Substitutions in an antibody Fv modelled against an IDEAL domain-containing protein

The target was an IDEAL domain-containing protein from Planococcaceae.

Target sequence: MIELYQKLWPQRAATAQIRTQEELEKYMLIELNDELTHPRVRKSKQQKLDLALLRISESDLSESEKTSLAALYKKLASQ

Starting Fv, numbered sequentially along each chain: VH: EVQLVESGGGLVQPGGSLRLSCAASGFTFSDYIMNWVRQAPGKGLEWVSWILLKELIIYYADSVKGRFTISRDNAKNSLSLQMNSLRDEDTAVYYCARKLAKRRDYGMDVWGQGTTVTVSS VL: DIQMTQSPSSVSASVGDRVTITCRASQGIGSYLAWYQQKPGKAPKFLIYAASNLASGVPSRFSGSGSGTDFTLTISSLQPEDFATYYCLQGYTPRFTFGGGTKVEIK

This is the structural model for those sequences.
């Protein structure tokens, strides 16, 4: 799972440091909550989920890899 | 030859149901986001729904959400639209169209010829 | 959802005229815009993608430009086969949105 996520973000140094499932889910939750964006202009969790699913759809990941990563994003977004 | 062929249109009463199908050939179906787009008589195009991955990556227009269910069967190269609780405003020609999934900046490059749905008392 | 506003709703033109059609997005969509041509009783035909790239087989008299919110489709010298209705489509957000269409008619 970590490797699949890193393939979506091949140029991000921060994603290269992910070593555990717990770290991965933390990074994904930061993304989904738009935590690195100024509070006044943050996107909703649904908007961020939509962007993540579009990035997955545009990727070179296999159908099974896209399925796995999309399912994890949806799970985390429902929390 | 890349082809999309819609079927299943017809006359139905308000509150009724209808299932549309789209048969695809000549391309790798799983590489494509599959769309339904409709056009009411004398009106413009309205995007209805698309699907890439069943249950996971599906979107609907607000006008049909909760009433329509899009599905696909990649083994059969088929796209479906189950339409429930039909209303007069759902009367339209329904097109299926493909969009290359990995090119977000691309468009719906191949369309079927459409199937007509008429919702009338 | 992103609203797409096309103008004009119709234009009357003669063969050989330069025709310009505009599409405005209610928020920035980058270059995730496509143009379609539709003749009566026919399915839409794919014309332009990524705001400015011609689809395969589209004549060079068609061109697209713009990014962000303001986009144009230009027909440099209108031909008889170009009388049709033209639609823009944004694909930036997952819930795609068509413009209302521009009908190009014989003057």
């Amino acid at each position: 799972m970590i490797e699949l996520y890193q393939k979506l973000w091949p140029q991000r140094a921060a994603t290269a440091q992910i070593r555990t499932q717990e770290e991965l889910e933390k990074y994904m939750l930061i993304e989904l909550n738009d935590e690195l964006t100024h509070p006044r202009v943050r996107k909703s969790k649904q908007q961020k989920l939509d962007l993540a699913l579009l990035r997955i759809s545009e990727s070179d990941l296999s159908e099974s890899e896209k399925t796995s990563l999309a399912a994890l994003y949806k799970k985390l977004a429902s929390q | 030859e890349v082809q999309l062929v819609e079927s299943g249109g017809g006359l139905v009463q308000p509150g009724g149901s209808l299932r549309l199908s789209c048969a695809a050939s000549g391309f790798t179906f799983s590489d494509y986001i599959m769309n339904w787009v409709r056009q009411a008589p004398g009106k413009g195009l309205e995007w209805v729904s698309w699907i890439l991955l069943k249950e996971l990556i599906i979107y609907y227009a607000d006008s049909v959400k909760g009433r329509f269910t899009i599905s696909r069967d990649n083994a059969k190269n088929s796209l479906s639209l189950q339409m429930n609780s039909l209303r007069d405003e759902d009367t339209a020609v329904y097109y299926c169209a493909r969009k290359l999934a990995k090119r977000r900046d691309y468009g719906m490059d191949v369309w079927g010829q459409g199937t007509t749905v008429t919702v009338s008392s | 959802d992103i609203q797409m506003t096309q103008s004009p709703s119709s234009v009357s033109a003669s063969v050989g005229d330069r025709v310009t059609i505009t599409c405005r997005a209610s928020q920035g969509i980058g270059s995730y815009l496509a143009w379609y041509q539709q003749k009566p009783g026919k399915a839409p035909k794919f014309l332009i993608y990524a705001a400015s790239n011609l689809a395969s087989g589209v004549p060079s008299r068609f061109s697209g430009s713009g990014s962000g919110t303001d986009f144009t489709l230009t027909i440099s010298s209108l031909q008889p086969e170009d009388f049709a209705t033209y639609y823009c489509l944004q694909g930036y957000t997952p819930r795609f949105t068509f413009g209302g269409g521009t009908k190009v008619e014989i003057k």

All structures and outcomes were computed by comparing predicted interfaces, and none was measured.

1. The first design made three VH substitutions: Y to M at position 59 in CDR-H2, and K to R at position 102 and R to K at position 104 in CDR-H3. Y59 had packed against and hydrogen-bonded to target D50, while K102 and R104 had formed salt bridges with target D60 and E58, respectively. Predicted affinity rose, and this design became the baseline. M59 lay against target D50 and L53, but both salt bridges disappeared, as did a hydrogen bond from VH N74 to target E63. Methionine's nonpolar contact may have outweighed these losses, although its contribution was not isolated.

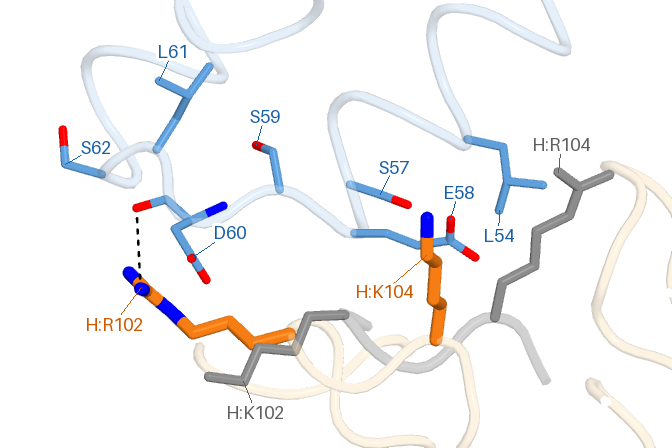
VH K to R at position 102 and R to K at position 104, with old side chains gray, new ones orange and target residues, including E58 and D60, blue. The close-ups each come from a single predicted structure, whose polar contacts are dashed; the text follows the consensus of the predictions, so the two can differ.

2. In CDR-L3, G to R at VL position 91 replaced a residue that had only grazed target L54 and E58. The substitution was computed to be favorable and was carried forward. R91 held no consistent contact in this model, but its positive charge may have complemented the acidic surface around target E58.

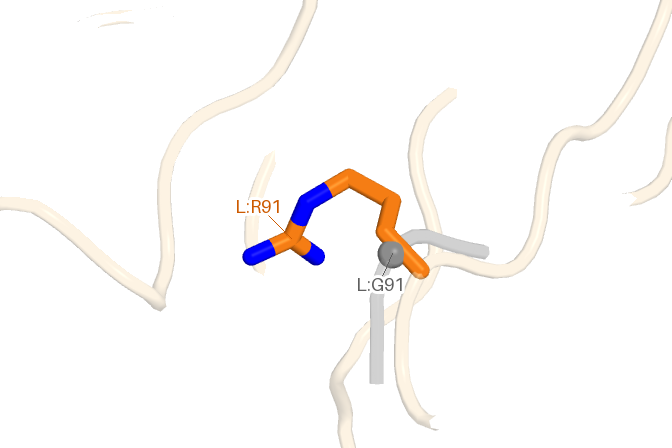
VL G to R at position 91, with no target residue near enough to be drawn.

3. Two CDR-H2 substitutions followed, L to Y at VH position 52 and E to D at VH position 55. L52 had rested on target S57, and E55 had made a backbone hydrogen bond to target K74. The calculation favored the pair, which joined the baseline. Y52 still met S57 and added packing and a hydrogen bond with target K66, while D55 preserved the backbone bond. Tyrosine can offer lysine both a flat ring and a hydroxyl, a plausible source of the gain, though neither change was tested alone.

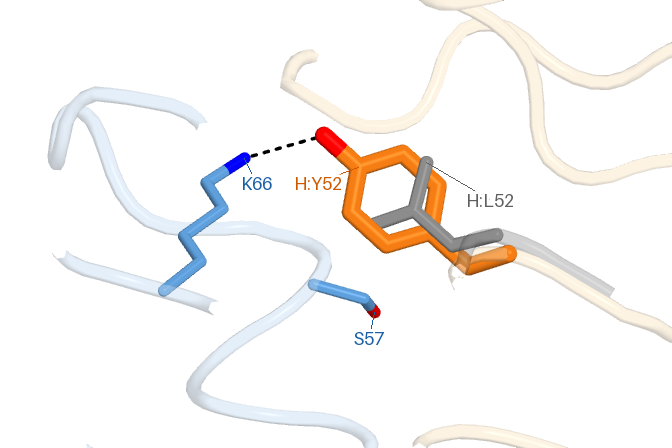
VH L to Y at position 52, beside target S57 and K66.

4. The substitution L to Q at VH position 56 altered a CDR-H2 residue that had packed against target T67 and A71 and bonded through its backbone to K74. Predicted affinity fell, so leucine stayed. Q56 kept T67 and the backbone bond but lost A71, and neighboring contacts lapsed, including the bond from VH D55 to target K74. A polar amide probably suited this patch of methyl groups less well than leucine.

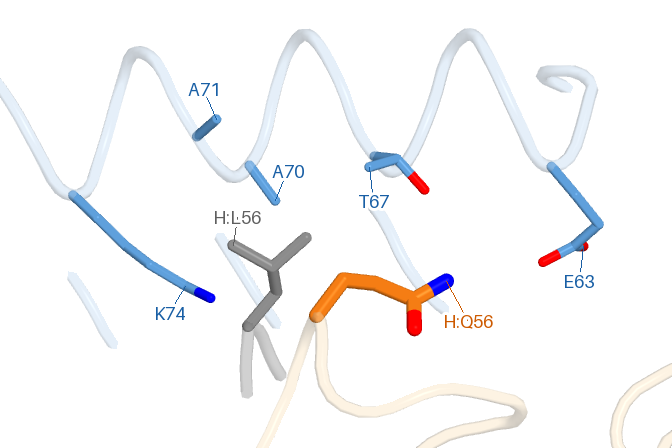
VH L to Q at position 56, near target T67, A70, A71 and K74.

5. At VH position 57, I was changed to M. The isoleucine had nestled among target L53, I56, S57 and A70. The change was predicted to be highly damaging and was discarded. M57 no longer touched A70, and VH M59 lost target L53. This largely nonpolar site between helices seemed to prefer isoleucine's compact, branched shape to a longer, flexible chain.

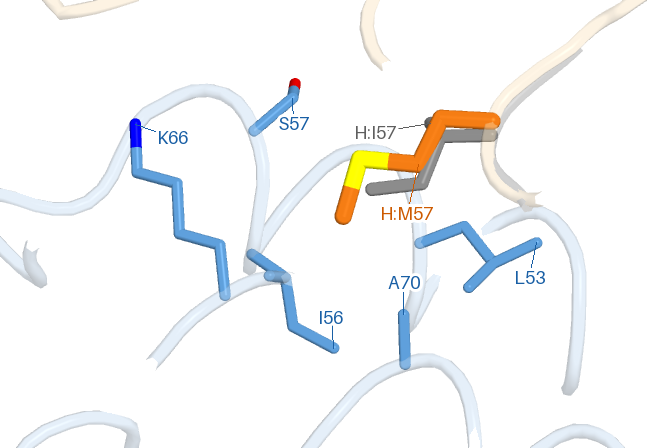
VH I to M at position 57, among target L53, I56, S57 and A70.

6. This design combined A to H at position 101 with R to F at position 102, both in VH. A101 had only brushed target S57 and E58, whereas R102 formed a salt bridge with target D60 in the current baseline. The calculation strongly disfavored the combination, and the baseline stood. H101 hydrogen-bonded to target K66 and the backbone of S57, while F102 scarcely reached E58. Losing the charge pair or crowding position 101 may have cost more than the new bonds returned.

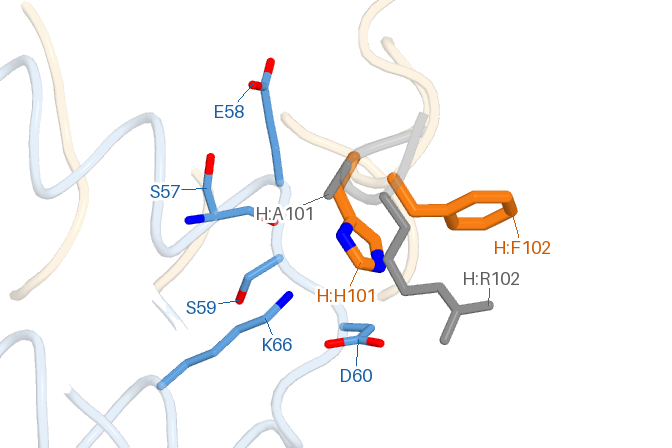
VH A to H at position 101 and R to F at position 102, with target S57, E58, D60 and K66.

7. In CDR-L3, P to Y at VL position 94 replaced a ring that had lain against target D50, L51 and L54. Predicted affinity fell sharply, and proline was retained. Y94 lost L54, while VH L56 lost target A71 and VH I57 lost target I56 and A70. The bulkier ring may have shifted the whole Fv, with little compensation from a new hydrogen bond between VH S30 and target E63.

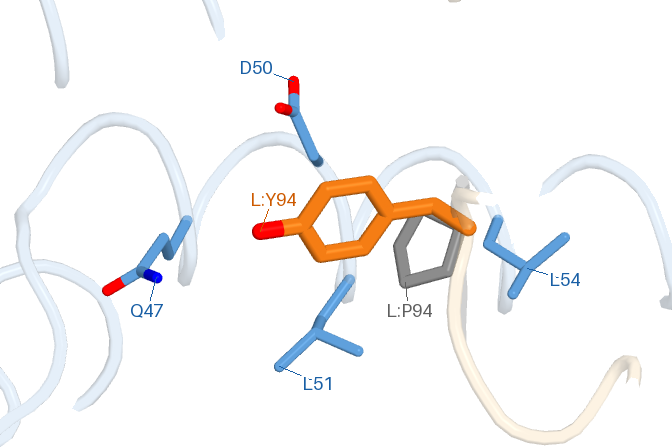
VL P to Y at position 94, against target D50, L51 and L54.

8. The adjacent substitution, T to A at VL position 93, involved a residue in marginal contact with target L54. It was predicted to be tolerated, with essentially no change, and was not adopted. A93 remained equally peripheral, although VH K99 gained a salt bridge with target E58. The threonine side chain apparently contributed little.

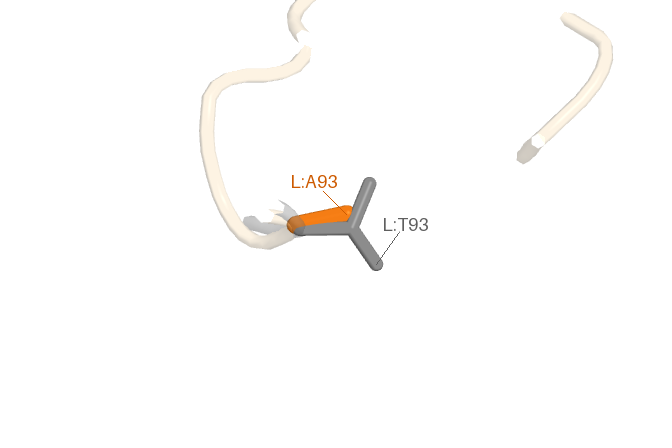
VL T to A at position 93, with no target residue close enough to appear.

9. Two VH residues reverted to their starting identities, through Y to L at position 52 and M to Y at position 59. Y52 had engaged target S57 and K66, and M59 had touched target D50 and L53. The reversion was computed to be very unfavorable and was set aside. L52 gave up K66, and Y59 regained its hydrogen bond to D50 but lost L53. Contact with target K66, L53 or both therefore seemed to matter more than that bond.

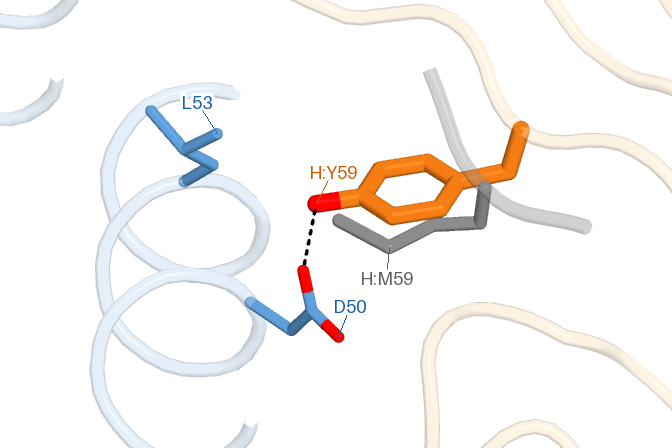
VH M to Y at position 59, beside target D50 and L53.

10. Three substitutions came together: D to N at VH position 55, A to V at VH position 101 and P to V at VL position 94. On the target, D55 had made a backbone bond to K74, A101 had skimmed S57 and E58, and P94 had covered D50, L51 and L54. Predicted affinity fell, and none was kept. V94 preserved proline's contacts and V101 met S57, but N55 lost its bond, and VH Y52, L56 and I57 each shed some packing. A loosened CDR-H2 was a likely cause, though no single substitution could be blamed.

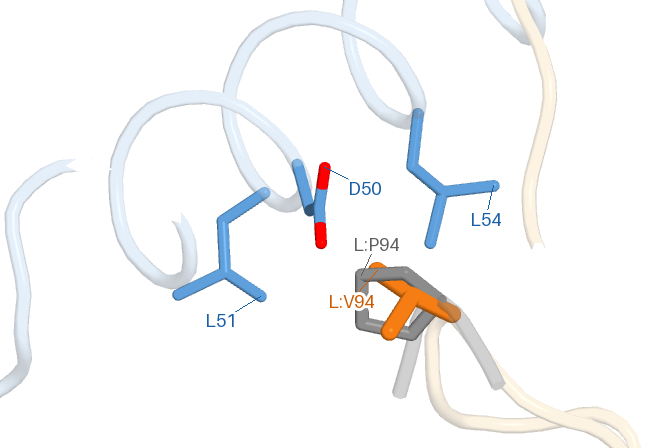
VL P to V at position 94, with target D50, L51 and L54.

11. The next design carried L to R at position 53, M to Y at position 59 and K to Y at position 104, all in VH. In the baseline, VH L53 had touched target E63 and K66, M59 target D50 and L53, and K104 target E58. The set was predicted to be severely damaging and was dropped. The complex could not be modelled reliably, so contacts offered no explanation.

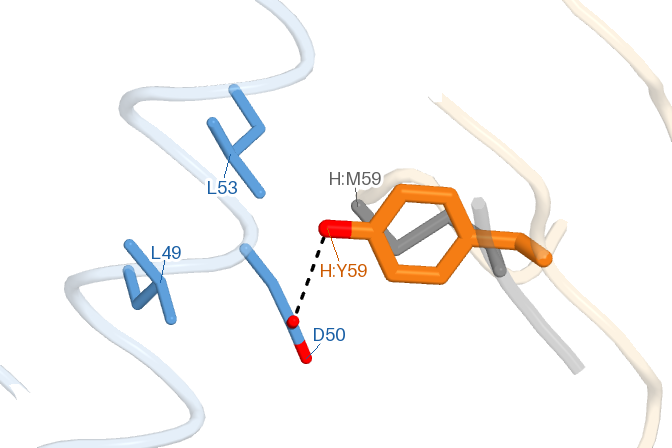
VH M to Y at position 59, near target L49, D50 and L53.

12. The substitution R to K at VL position 91 exchanged an arginine that by now formed a salt bridge with target E58. Predicted affinity was about unchanged, and arginine remained. K91 found no stable partner, but VH K99 paired with E58, suggesting that another basic residue could take over this role.

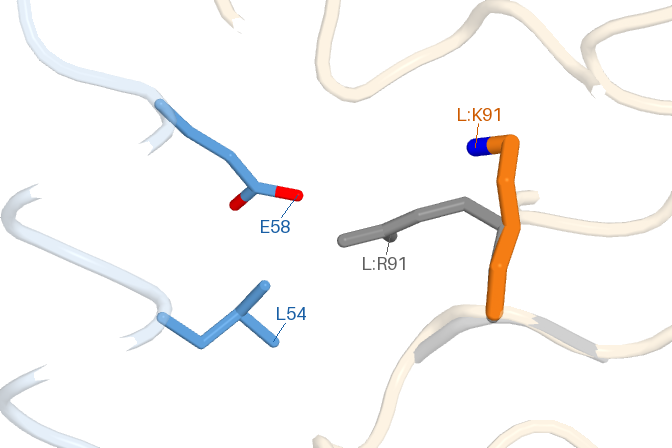
VL R to K at position 91, near target L54 and E58.

13. With I to Y at VH position 57, an aromatic residue replaced the isoleucine seated against target L53, I56, S57 and A70. The design was heavily disfavored by the calculation and went no further. No dependable binding arrangement emerged. A large ring with a polar tip may have been difficult to bury there.

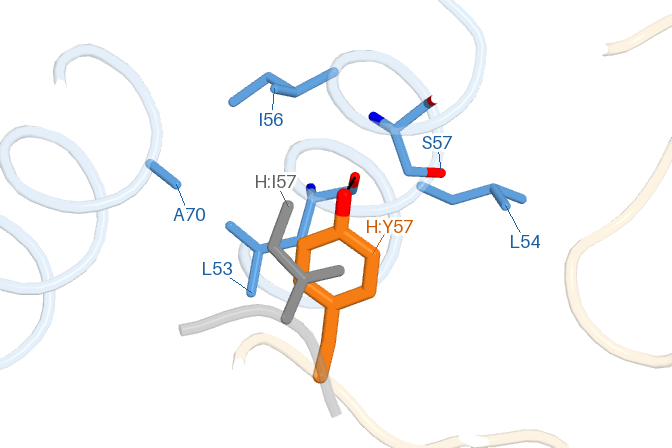
VH I to Y at position 57, with target L53, I56, S57 and A70.

14. This design paired W to Y at VH position 50 with A to K at VH position 101. W50, in CDR-H2, had leaned on target L54, while A101 had lightly touched target S57 and E58. Predicted affinity fell steeply, leaving the baseline unaltered. Y50 hardly reached L54, and K101 formed a salt bridge with target E63 but sat close to the like charge of K66. Reduced nonpolar packing, repulsion or both could have been responsible.

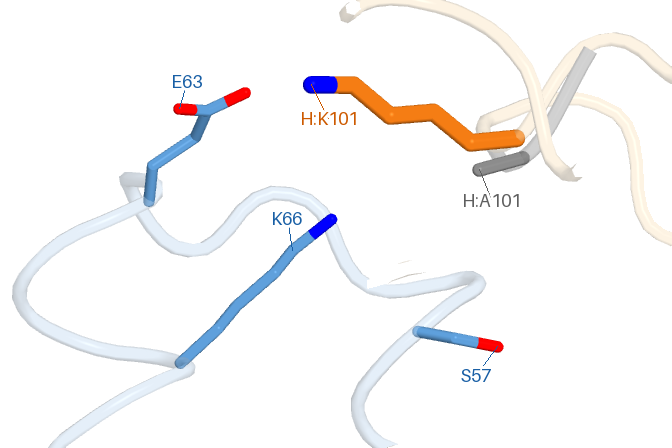
VH A to K at position 101, beside target S57, E63 and K66.

15. The substitution I to F at VH position 57 again changed the residue that had contacted target L53, I56, S57 and A70. It was computed to be unfavorable, though less so than methionine or tyrosine, and isoleucine was kept. F57 retained all those partners and added target K66, but VH M59 lost target L53. The ring probably matched the site's nonpolar character while being large enough to disturb its neighbor.

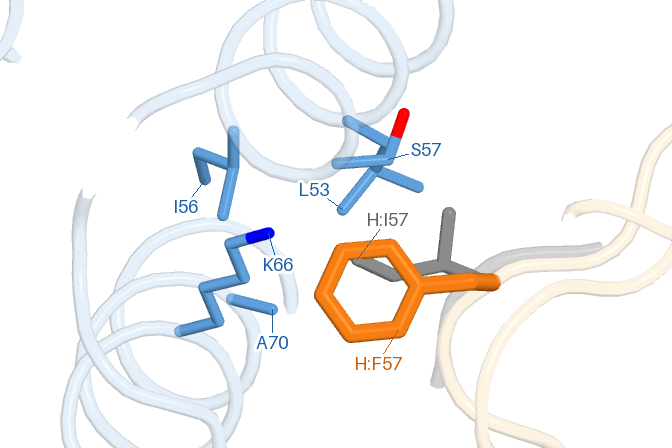
VH I to F at position 57, among target L53, I56, S57, K66 and A70.

The best design overall was the third, carrying VH Y52, D55, M59, R102 and K104 together with VL R91. Its interface was modelled with confidence, and its predicted affinity was far above that of the starting Fv.

Final sequence: VH: EVQLVESGGGLVQPGGSLRLSCAASGFTFSDYIMNWVRQAPGKGLEWVSWIYLKDLIIMYADSVKGRFTISRDNAKNSLSLQMNSLRDEDTAVYYCARKLARRKDYGMDVWGQGTTVTVSS VL: DIQMTQSPSSVSASVGDRVTITCRASQGIGSYLAWYQQKPGKAPKFLIYAASNLASGVPSRFSGSGSGTDFTLTISSLQPEDFATYYCLQRYTPRFTFGGGTKVEIK

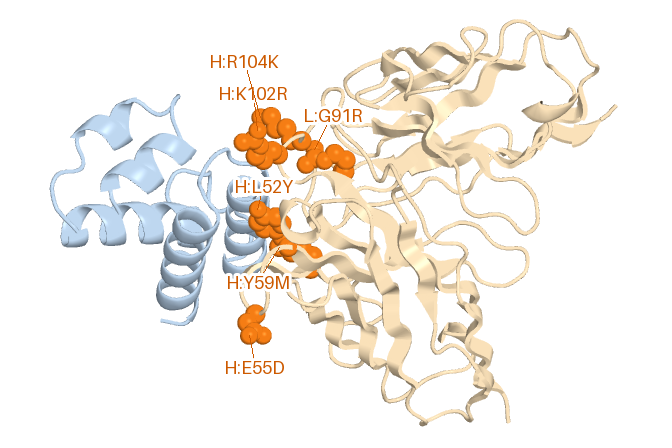
The final complex, with the target pale blue, the binder pale orange and side chains that differ from the start as orange spheres.

The predictions favored a binder that covered the target's helices mainly with closely fitting CDR-H2 side chains. In VH, this meant a branched, nonpolar I57 against target L53, I56, S57 and A70, and L56 against target T67 and A71. Combined substitutions also supported, less directly, VH Y52 at target K66, VH M59 at target D50 and L53, and VH W50 at target L54. A compact VL P94 extended this surface, backbone bonds from VH positions 55 and 56 held target K74, and basic residues in CDR-H3 and CDR-L3 faced target E58 and D60, with either arginine or lysine acceptable at VL position 91.

The predictions disfavored longer or aromatic side chains at VH position 57, polar glutamine at VH position 56 and bulky tyrosine at VL position 94. Every design that enlarged VH A101 also fared worse, although each carried other changes. New hydrogen bonds or salt bridges did not rescue those designs in which they accompanied the loss of established packing.